The binder, a nanobody, covers a mostly helical surface of a HEPN domain protein, where a hydrophobic patch lies among charged side chains and neighbouring loops. All structures and binding outcomes here come from computed predictions, not measurements.

Target: MMAVKPDLEEFEESYRSARMYHHRAQQFLSGGQHFSVVFNVASVALENYLIALCYLHGVDPGNHNYTCLMDAVETVIEVPLELNQEIRSLDFIFGICSLENYYHGTPELSDSTRVLSMCDQIQKLIDPTKRG

Starting nanobody: DVQLVESGGGSVQAGGSLRLSCAASGRTSNIYVMAWFRQAPGKEREFVVAIPLPTGKISYADSVKGRFTISVDNAKDTVYLQMNSLKPEDTAVYYCAARVYNRRRKSSSTYWGLGTQVTVSS

Backbone model:
């Protein structure tokens, strides 16, 4: 089996960006920002976490929609099924980086907190010493 | 494969109600989102409502909030769309959609029904 070499430079950049946006989304949530702003920033964080996870395992993230990112991640690691399905639903329902040509749904507060929970869970897959 | 069959479409006066059904069959255990979309002639397909099956957290398009309600009968693998206070701009072909992920095949796909016509007259 050919060993897949991590792209550590791209990993570090993507992981730093993911953590920055993740923290920013949490600050916006606690500061009372509109949940659509929290959702958008948390979604960027999640995208970057998935990109970082790909680079950590030497996989090209390809297109940055969540379906493509999860397809790439699942070639190298097994994500818990419910988390996998929840992340994949984001581009289908809300159109985040979607390639499909249709008008999408609008997030609510509970959607924003769900994306933040997804960020927490993916971060643990990258660095299992982190507390959830 | 998943097959989706819509029913319940028809013609109604503005202010009226209709109830659409979508029966899913085949390999339904891999479905993780059920949704309704609609398409009027000459327009792009439009998201109406979706329900992620693991969480049950429903998302509605703004244009239908408060008027449309999705529900699921898991025992019959059937999804319903109750449409109240219908307006002429709701006129469209309504499509049921199922989002499927099969971990063993590492594949994601969307299955669409053939659609059911809803016509709302002034």
């Amino acid at each position: 089996m050919m060993a897949v070499k991590p792209d550590l430079e791209e990993f570090e950049e993507s992981y730093r960006s993911a953590r920055m946006y993740h923290h920013r989304a949490q600050q916006f949530l606690s500061g009372g920002q509109h949940f659509s702003v929290v959702f958008n920033v948390a979604s960027v964080a999640l995208e970057n976490y998935l990109i970082a996870l790909c680079y950590l395992h030497g996989v090209d993230p390809g297109n940055h929609n969540y379906t493509c990112l999860m397809d790439a991640v699942e070639t190298v690691i097994e994500v818990p099924l419910e988390l996998n399905q929840e992340i994949r639903s984001l581009d289908f329902i809300f159109g985040i980086c979607s390639l499909e040509n249709y008008y999408h749904g609008t997030p609510e507060l509970s959607d924003s907190t769900r994306v933040l929970s997804m960020c927490d869970q993916i971060q643990k897959l990258i660095d299992p010493t982190k507390r959830g | 494969d998943v097959q989706l069959v819509e029913s319940g479409g028809g013609s109604v006066q503005a202010g009226g109600s209709l109830r659409l059904s979508c029966a899913a069959s085949g390999r339904t255990s891999n479905i993780y989102v059920m949704a309704w979309f609609r398409q009027a002639p000459g327009k792009e397909r439009e998201f109406v409502v979706a329900i992620p099956l693991p969480t049950g957290k429903i998302s509605y398009a703004d244009s239908v909030k408060g008027r449309f309600t999705i529900s699921v009968d898991n025992a019959k693998d059937t999804v319903y769309l109750q449409m109240n206070s219908l307006k002429p701009e709701d006129t469209a072909v309504y499509y049921c959609a199922a989002r499927v992920y099969n971990r063993r095949r590492k594949s994601s796909s969307t299955y669409w029904g053939l659609g059911t016509q809803v016509t709302v007259s002034s």

Numbering is sequential along each chain, rather than following an antibody scheme. Each variant is built on the incumbent, the best design so far, and compared with it. Mutations are always in the binder.

## Variant 1: CDR2 and CDR3

Q: S59 barely reaches target I93, F94 and D111, while T110 grazes target F92 and E100. What do S59K and T110V do?

A: Predicted binding is reduced, and the pair is dropped. No reliable pose emerges, so neither mutation can be singled out.

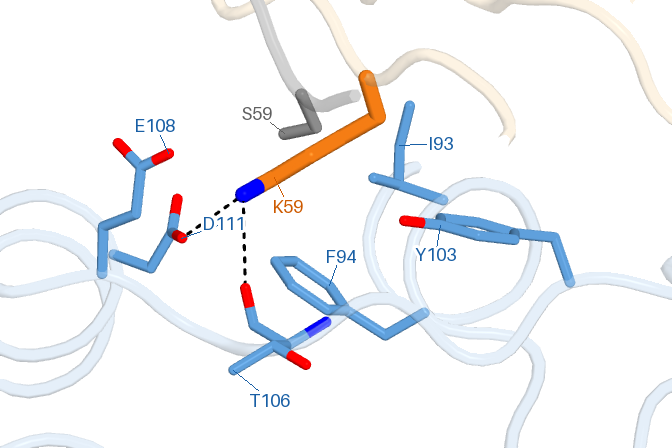
S59K near target I93, F94 and D111, with the old side chain gray, the new one orange and target residues blue. Only one of the repeated predictions is pictured each time, with dashes for its possible hydrogen bonds; only those that persist from model to model count as bonds in the text.

## Variant 2: Aspartate in CDR3

Q: Y101 hydrogen-bonds to target E74 and packs against L81, N84 and R88. How does Y101D fare?

A: It is expected to hurt, so tyrosine stays. The pose is uncertain, but aspartate plausibly loses the ring's packing and brings negative charge near target E74.

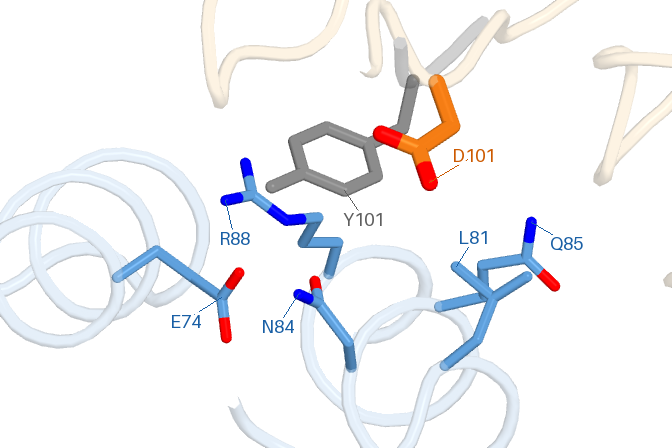
Y101D laid onto the earlier pose, with target E74, L81 and R88.

## Variant 3: Glutamate in CDR1

Q: Y32 lies against target Q85, R88 and S89. What follows from Y32E?

A: Predicted binding is reduced, with no dependable pose, and Y32 remains. Glutamate could pair with target R88, but probably cannot replace a broad aromatic face.

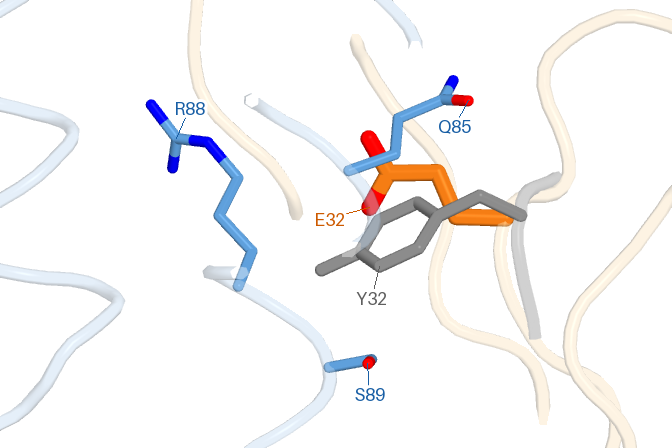
Y32E laid onto the earlier pose, with target Q85, R88 and S89.

## Variant 4: Two CDR3 sites

Q: R103 forms salt bridges with target E74 and E78, packs on E78 and L81, and hydrogen-bonds to the V79 backbone. T110 grazes target F92 and E100. What about R103K with T110H?

A: The pair is expected to hurt and is discarded. The complex cannot be placed confidently. Lysine keeps the charge but may not reproduce arginine's spread of hydrogen bonds, though T110H could also be responsible.

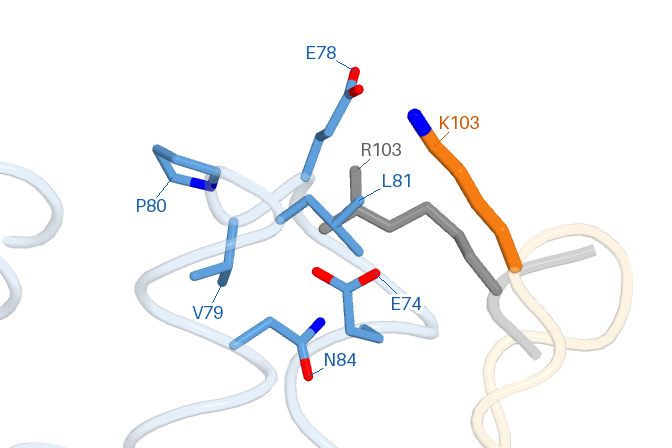
R103K with target E74, E78, V79 and L81.

## Variant 5: The CDR2 prolines

Q: P52 rests on target I93, and P54 on target E82. What happens with P52A and P54I?

A: Predicted binding is improved, making this the incumbent. A52 still meets target I93, while I54 packs on Q85. Binder F47, A50 and T55 gain packing on target Y102, F92 and R114 respectively, although R99 loses its hydrogen bond to target T67. Removing the prolines may let the loop settle more closely, but the credit belongs to the pair.

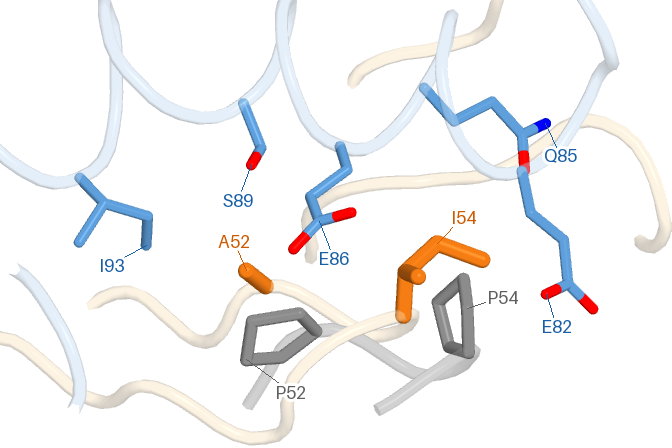
P52A and P54I with target E82, Q85 and I93.

## Variant 6: CDR1 and CDR3

Q: A35 packs on target F92, and S108 hydrogen-bonds to target R88. How do A35S and S108F fare?

A: Predicted binding is sharply reduced, and both are rejected. Without a trustworthy pose, the cause is open: serine adds polarity beside a hydrophobic ring, while phenylalanine adds bulk and removes a hydrogen-bonding group.

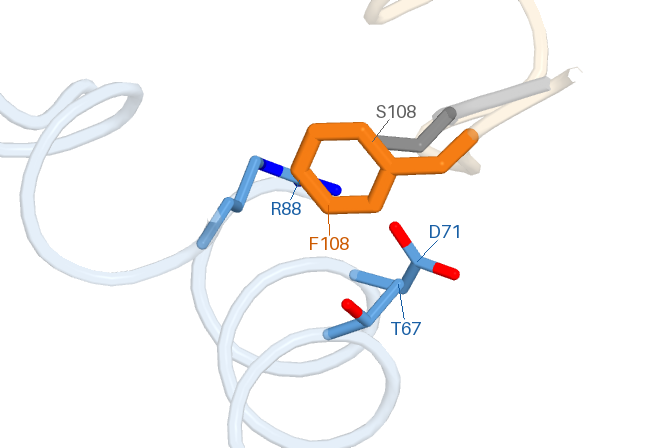
S108F laid onto the earlier pose, with target T67, D71 and R88.

## Variant 7: Tyrosine in CDR3

Q: K106 packs on target E74 and hydrogen-bonds to its backbone. What does K106Y do?

A: Predicted binding is essentially unchanged, so the incumbent stands. Y106 packs on target E74 and T75 without the hydrogen bond, and binder Y101 and R103 lose their packing on target L81. Gains and losses may cancel.

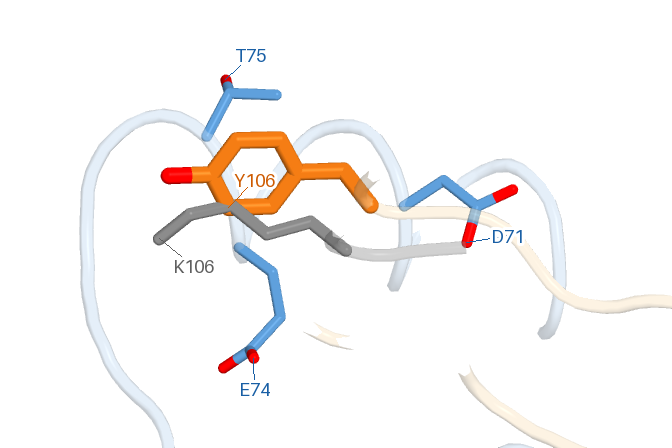
K106Y with target D71, E74 and T75.

## Variant 8: Proline in CDR3

Q: R99 now packs only on target F92. What is the effect of R99P?

A: It is expected to help greatly, and the variant becomes the incumbent. P99 keeps the contact with target F92, although binder A35, F37 and A50 lose theirs. Binder S108 gains a hydrogen bond to target D71, and F37 meets target E100. Proline may brace the base of CDR3 while removing an unpaired charge beside a hydrophobic ring. The contacts alone do not explain so large a gain.

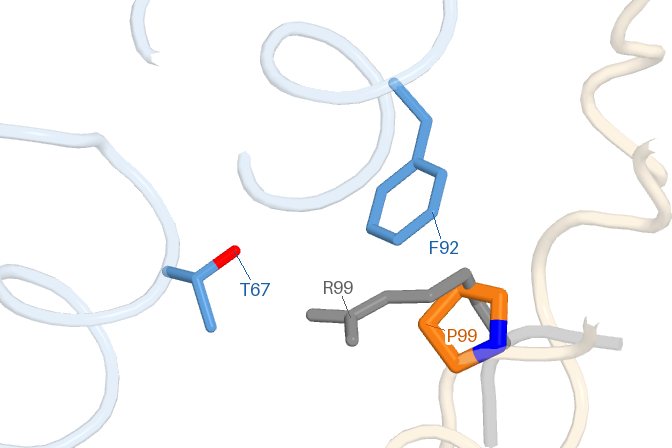
R99P with target T67 and F92.

## Variant 9: Two CDR2 sites

Q: A50 only brushes target F92 and I93, while I54 packs on target Q85 and E86. What comes of A50W with I54S?

A: Predicted binding is greatly reduced, and the incumbent stays. No convincing pose is found. Tryptophan may not fit, serine may give up useful packing, or both.

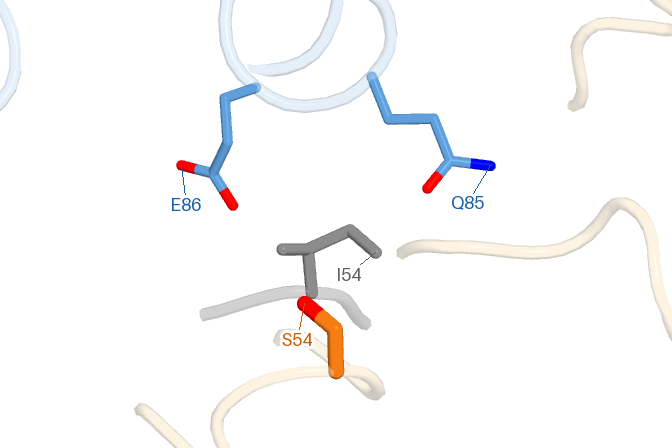
I54S with target Q85 and E86.

## Variant 10: Tyrosine in CDR1

Q: V33 sits against target S89 and F92. How does V33Y fare?

A: It is expected to hurt badly, so valine stays. Y33 adds a hydrogen bond to target S89 and packing on I93, but the pose shifts. Binder Y32, A52 and I54 lose their packing on target S89, I93 and Q85 respectively. Despite some gains elsewhere, the ring probably displaces neighbours that fitted well.

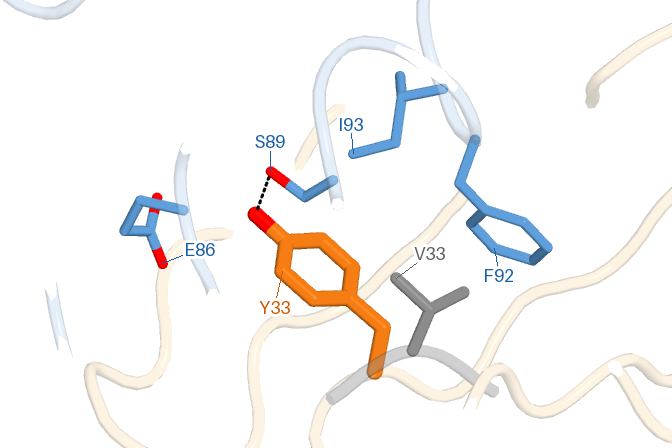
V33Y with target S89, F92 and I93.

## Variant 11: Arginine in CDR3

Q: Y101 now packs on target E74 and R88. What does Y101R do?

A: Predicted binding is strongly reduced, and tyrosine is kept. R101 forms a salt bridge with target E74 but also lies close to the positive R88, and binder R103 loses its hydrogen bond to the target V79 backbone. Together with Y101D, this suggests that a site flanked by opposite charges suits a neutral ring better than either charge.

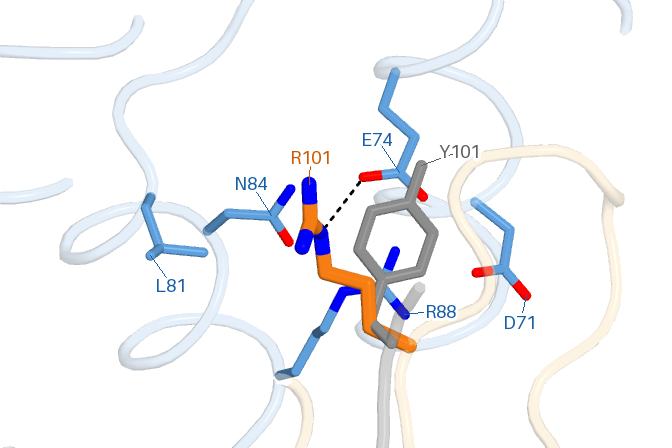
Y101R with target E74 and R88.

## Variant 12: CDR1 and CDR2

Q: V33 contacts target S89 and F92. S59 now packs on target I93 and hydrogen-bonds to the backbones of I93 and G105. What about V33T with S59G?

A: Predicted binding is about unchanged, and the pair is not adopted. T33 keeps the contact with target F92, while G59 loses both hydrogen bonds and hardly reaches I93. Threonine's valine-like size may preserve the fit, and new packing of binder Y32 and A50 on target F92 may offset the losses.

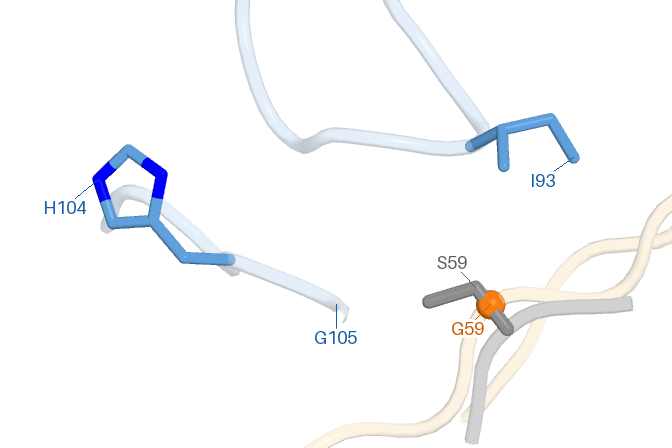
S59G with target I93, H104 and G105.

## Variant 13: Two basic residues

Q: K57 forms salt bridges with target E108 and D111 and packs on I93 and F94. R103 bridges to target E74 and contacts E78, V79 and L81. What follows from K57D and R103N?

A: The pair is expected to hurt considerably and is dropped. D57 pairs with target R114 but sits near the like-charged D111, and N103 makes only a hydrogen bond to target E78. Losing positive charge at two acidic patches is the likely cause, though each mutation's share is unknown.

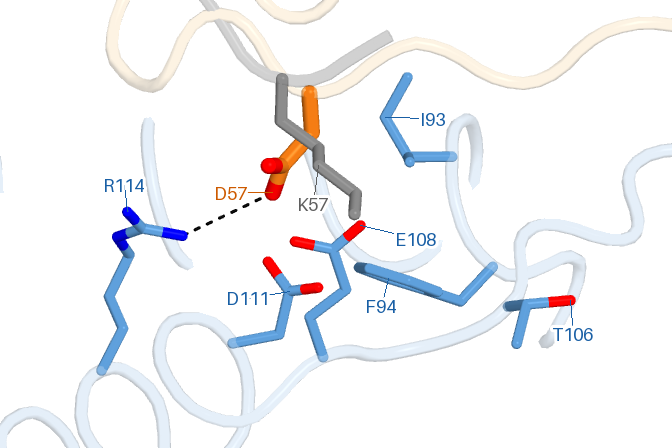
K57D with target E108, D111 and R114.

## Variant 14: CDR1 and CDR3

Q: V33 packs on target S89 and F92, and R103 engages target E74, E78, V79 and L81. How do V33F and R103N fare?

A: Predicted binding is heavily reduced, leaving the incumbent in place. The pose is unreliable. Crowding at position 33 would agree with V33Y, but the loss of arginine may matter too.

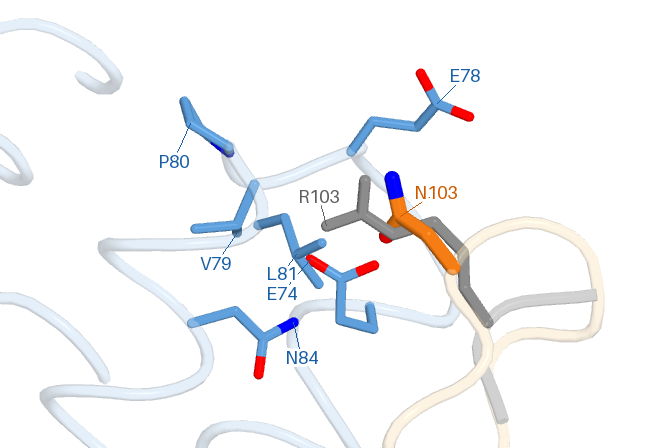
R103N with target E74, E78, V79 and L81.

## Variant 15: Two threonines

Q: T55 packs on target E86 and R114, while T110 scarcely touches target F92. What do T55S and T110K do?

A: Together they are expected to help, giving a new incumbent. S55 keeps only the contact with target R114, and K110 just grazes F92 and E100. The backbone of binder S29 gains a hydrogen bond to target Q85, and Y32 reaches target F92. Lysine may benefit from the acidic E100, but no salt bridge appears, and the contacts leave the gain largely unexplained.

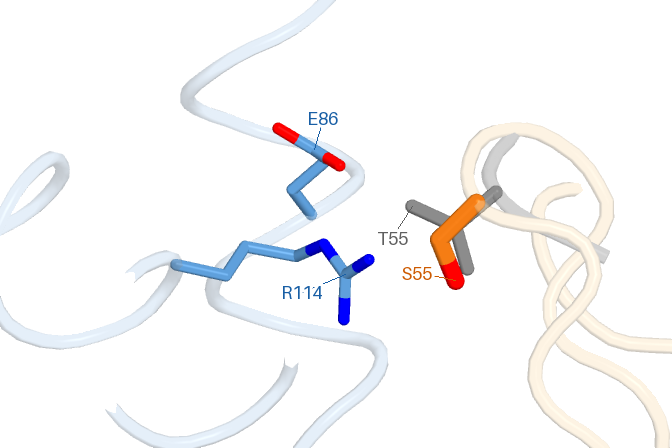
T55S with target E86 and R114.

## Variant 16: Tryptophan in CDR3

Q: Y101 packs on target D71, E74 and R88. What is the effect of Y101W?

A: Predicted binding is practically unchanged, so Y101 stays. W101 packs on target E74, N84 and R88. Unlike aspartate or arginine, another neutral aromatic seems able to do the same job.

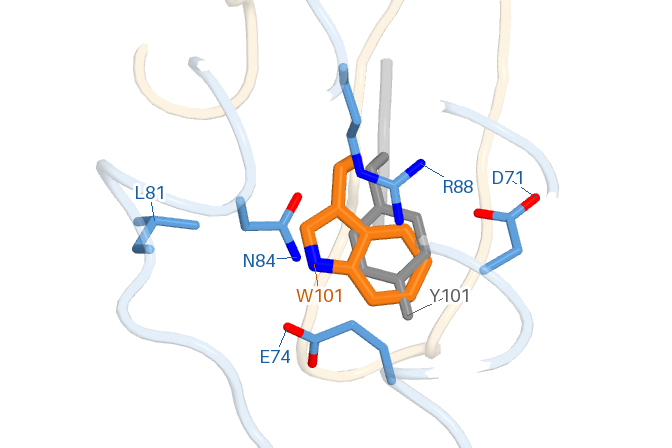
Y101W with target E74, N84 and R88.

## What this target wants

The best design carries P52A, P54I, T55S, R99P and T110K. Its predicted binding is greatly improved over the start, and its modelled interface is confident.

Best design: DVQLVESGGGSVQAGGSLRLSCAASGRTSNIYVMAWFRQAPGKEREFVVAIALISGKISYADSVKGRFTISVDNAKDTVYLQMNSLKPEDTAVYYCAAPVYNRRRKSSSKYWGLGTQVTVSS

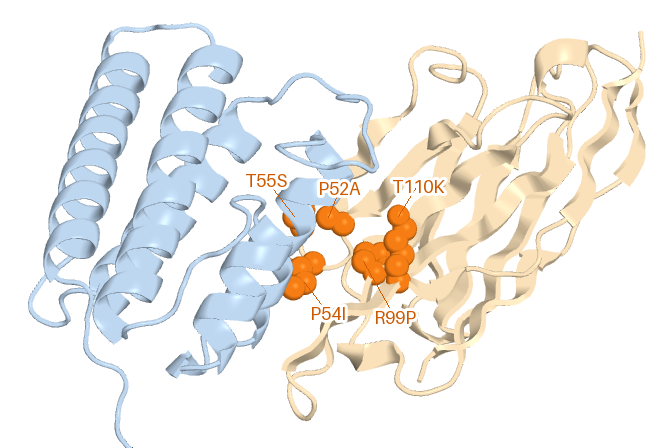
The final complex, with the target pale blue, the binder pale orange and side chains that differ from the start as orange spheres.

Around target F92 and I93, the predictions favor compact binder side chains: valine or a residue of similar size at 33, alanine at 52 and proline at 99, the clearest single gain. They favor aromatic faces against target R88, with tyrosine at binder position 32 and tyrosine or tryptophan at 101.

At the acidic patches, they favor keeping binder K57 by target E108 and D111, and R103 by target E74 and E78, although both were changed only in pairs. Binder I54 packs along target E82, Q85 and E86, and S108 hydrogen-bonds to target D71 and R88. Positions 59 and 106 appear more tolerant.

The predictions argue against a large ring at 33, glutamate at 32 and either charge at 101, and more tentatively against bulk at 50 or 108. A new hydrogen bond or salt bridge is not expected to help if it displaces its neighbours or brings like charges together.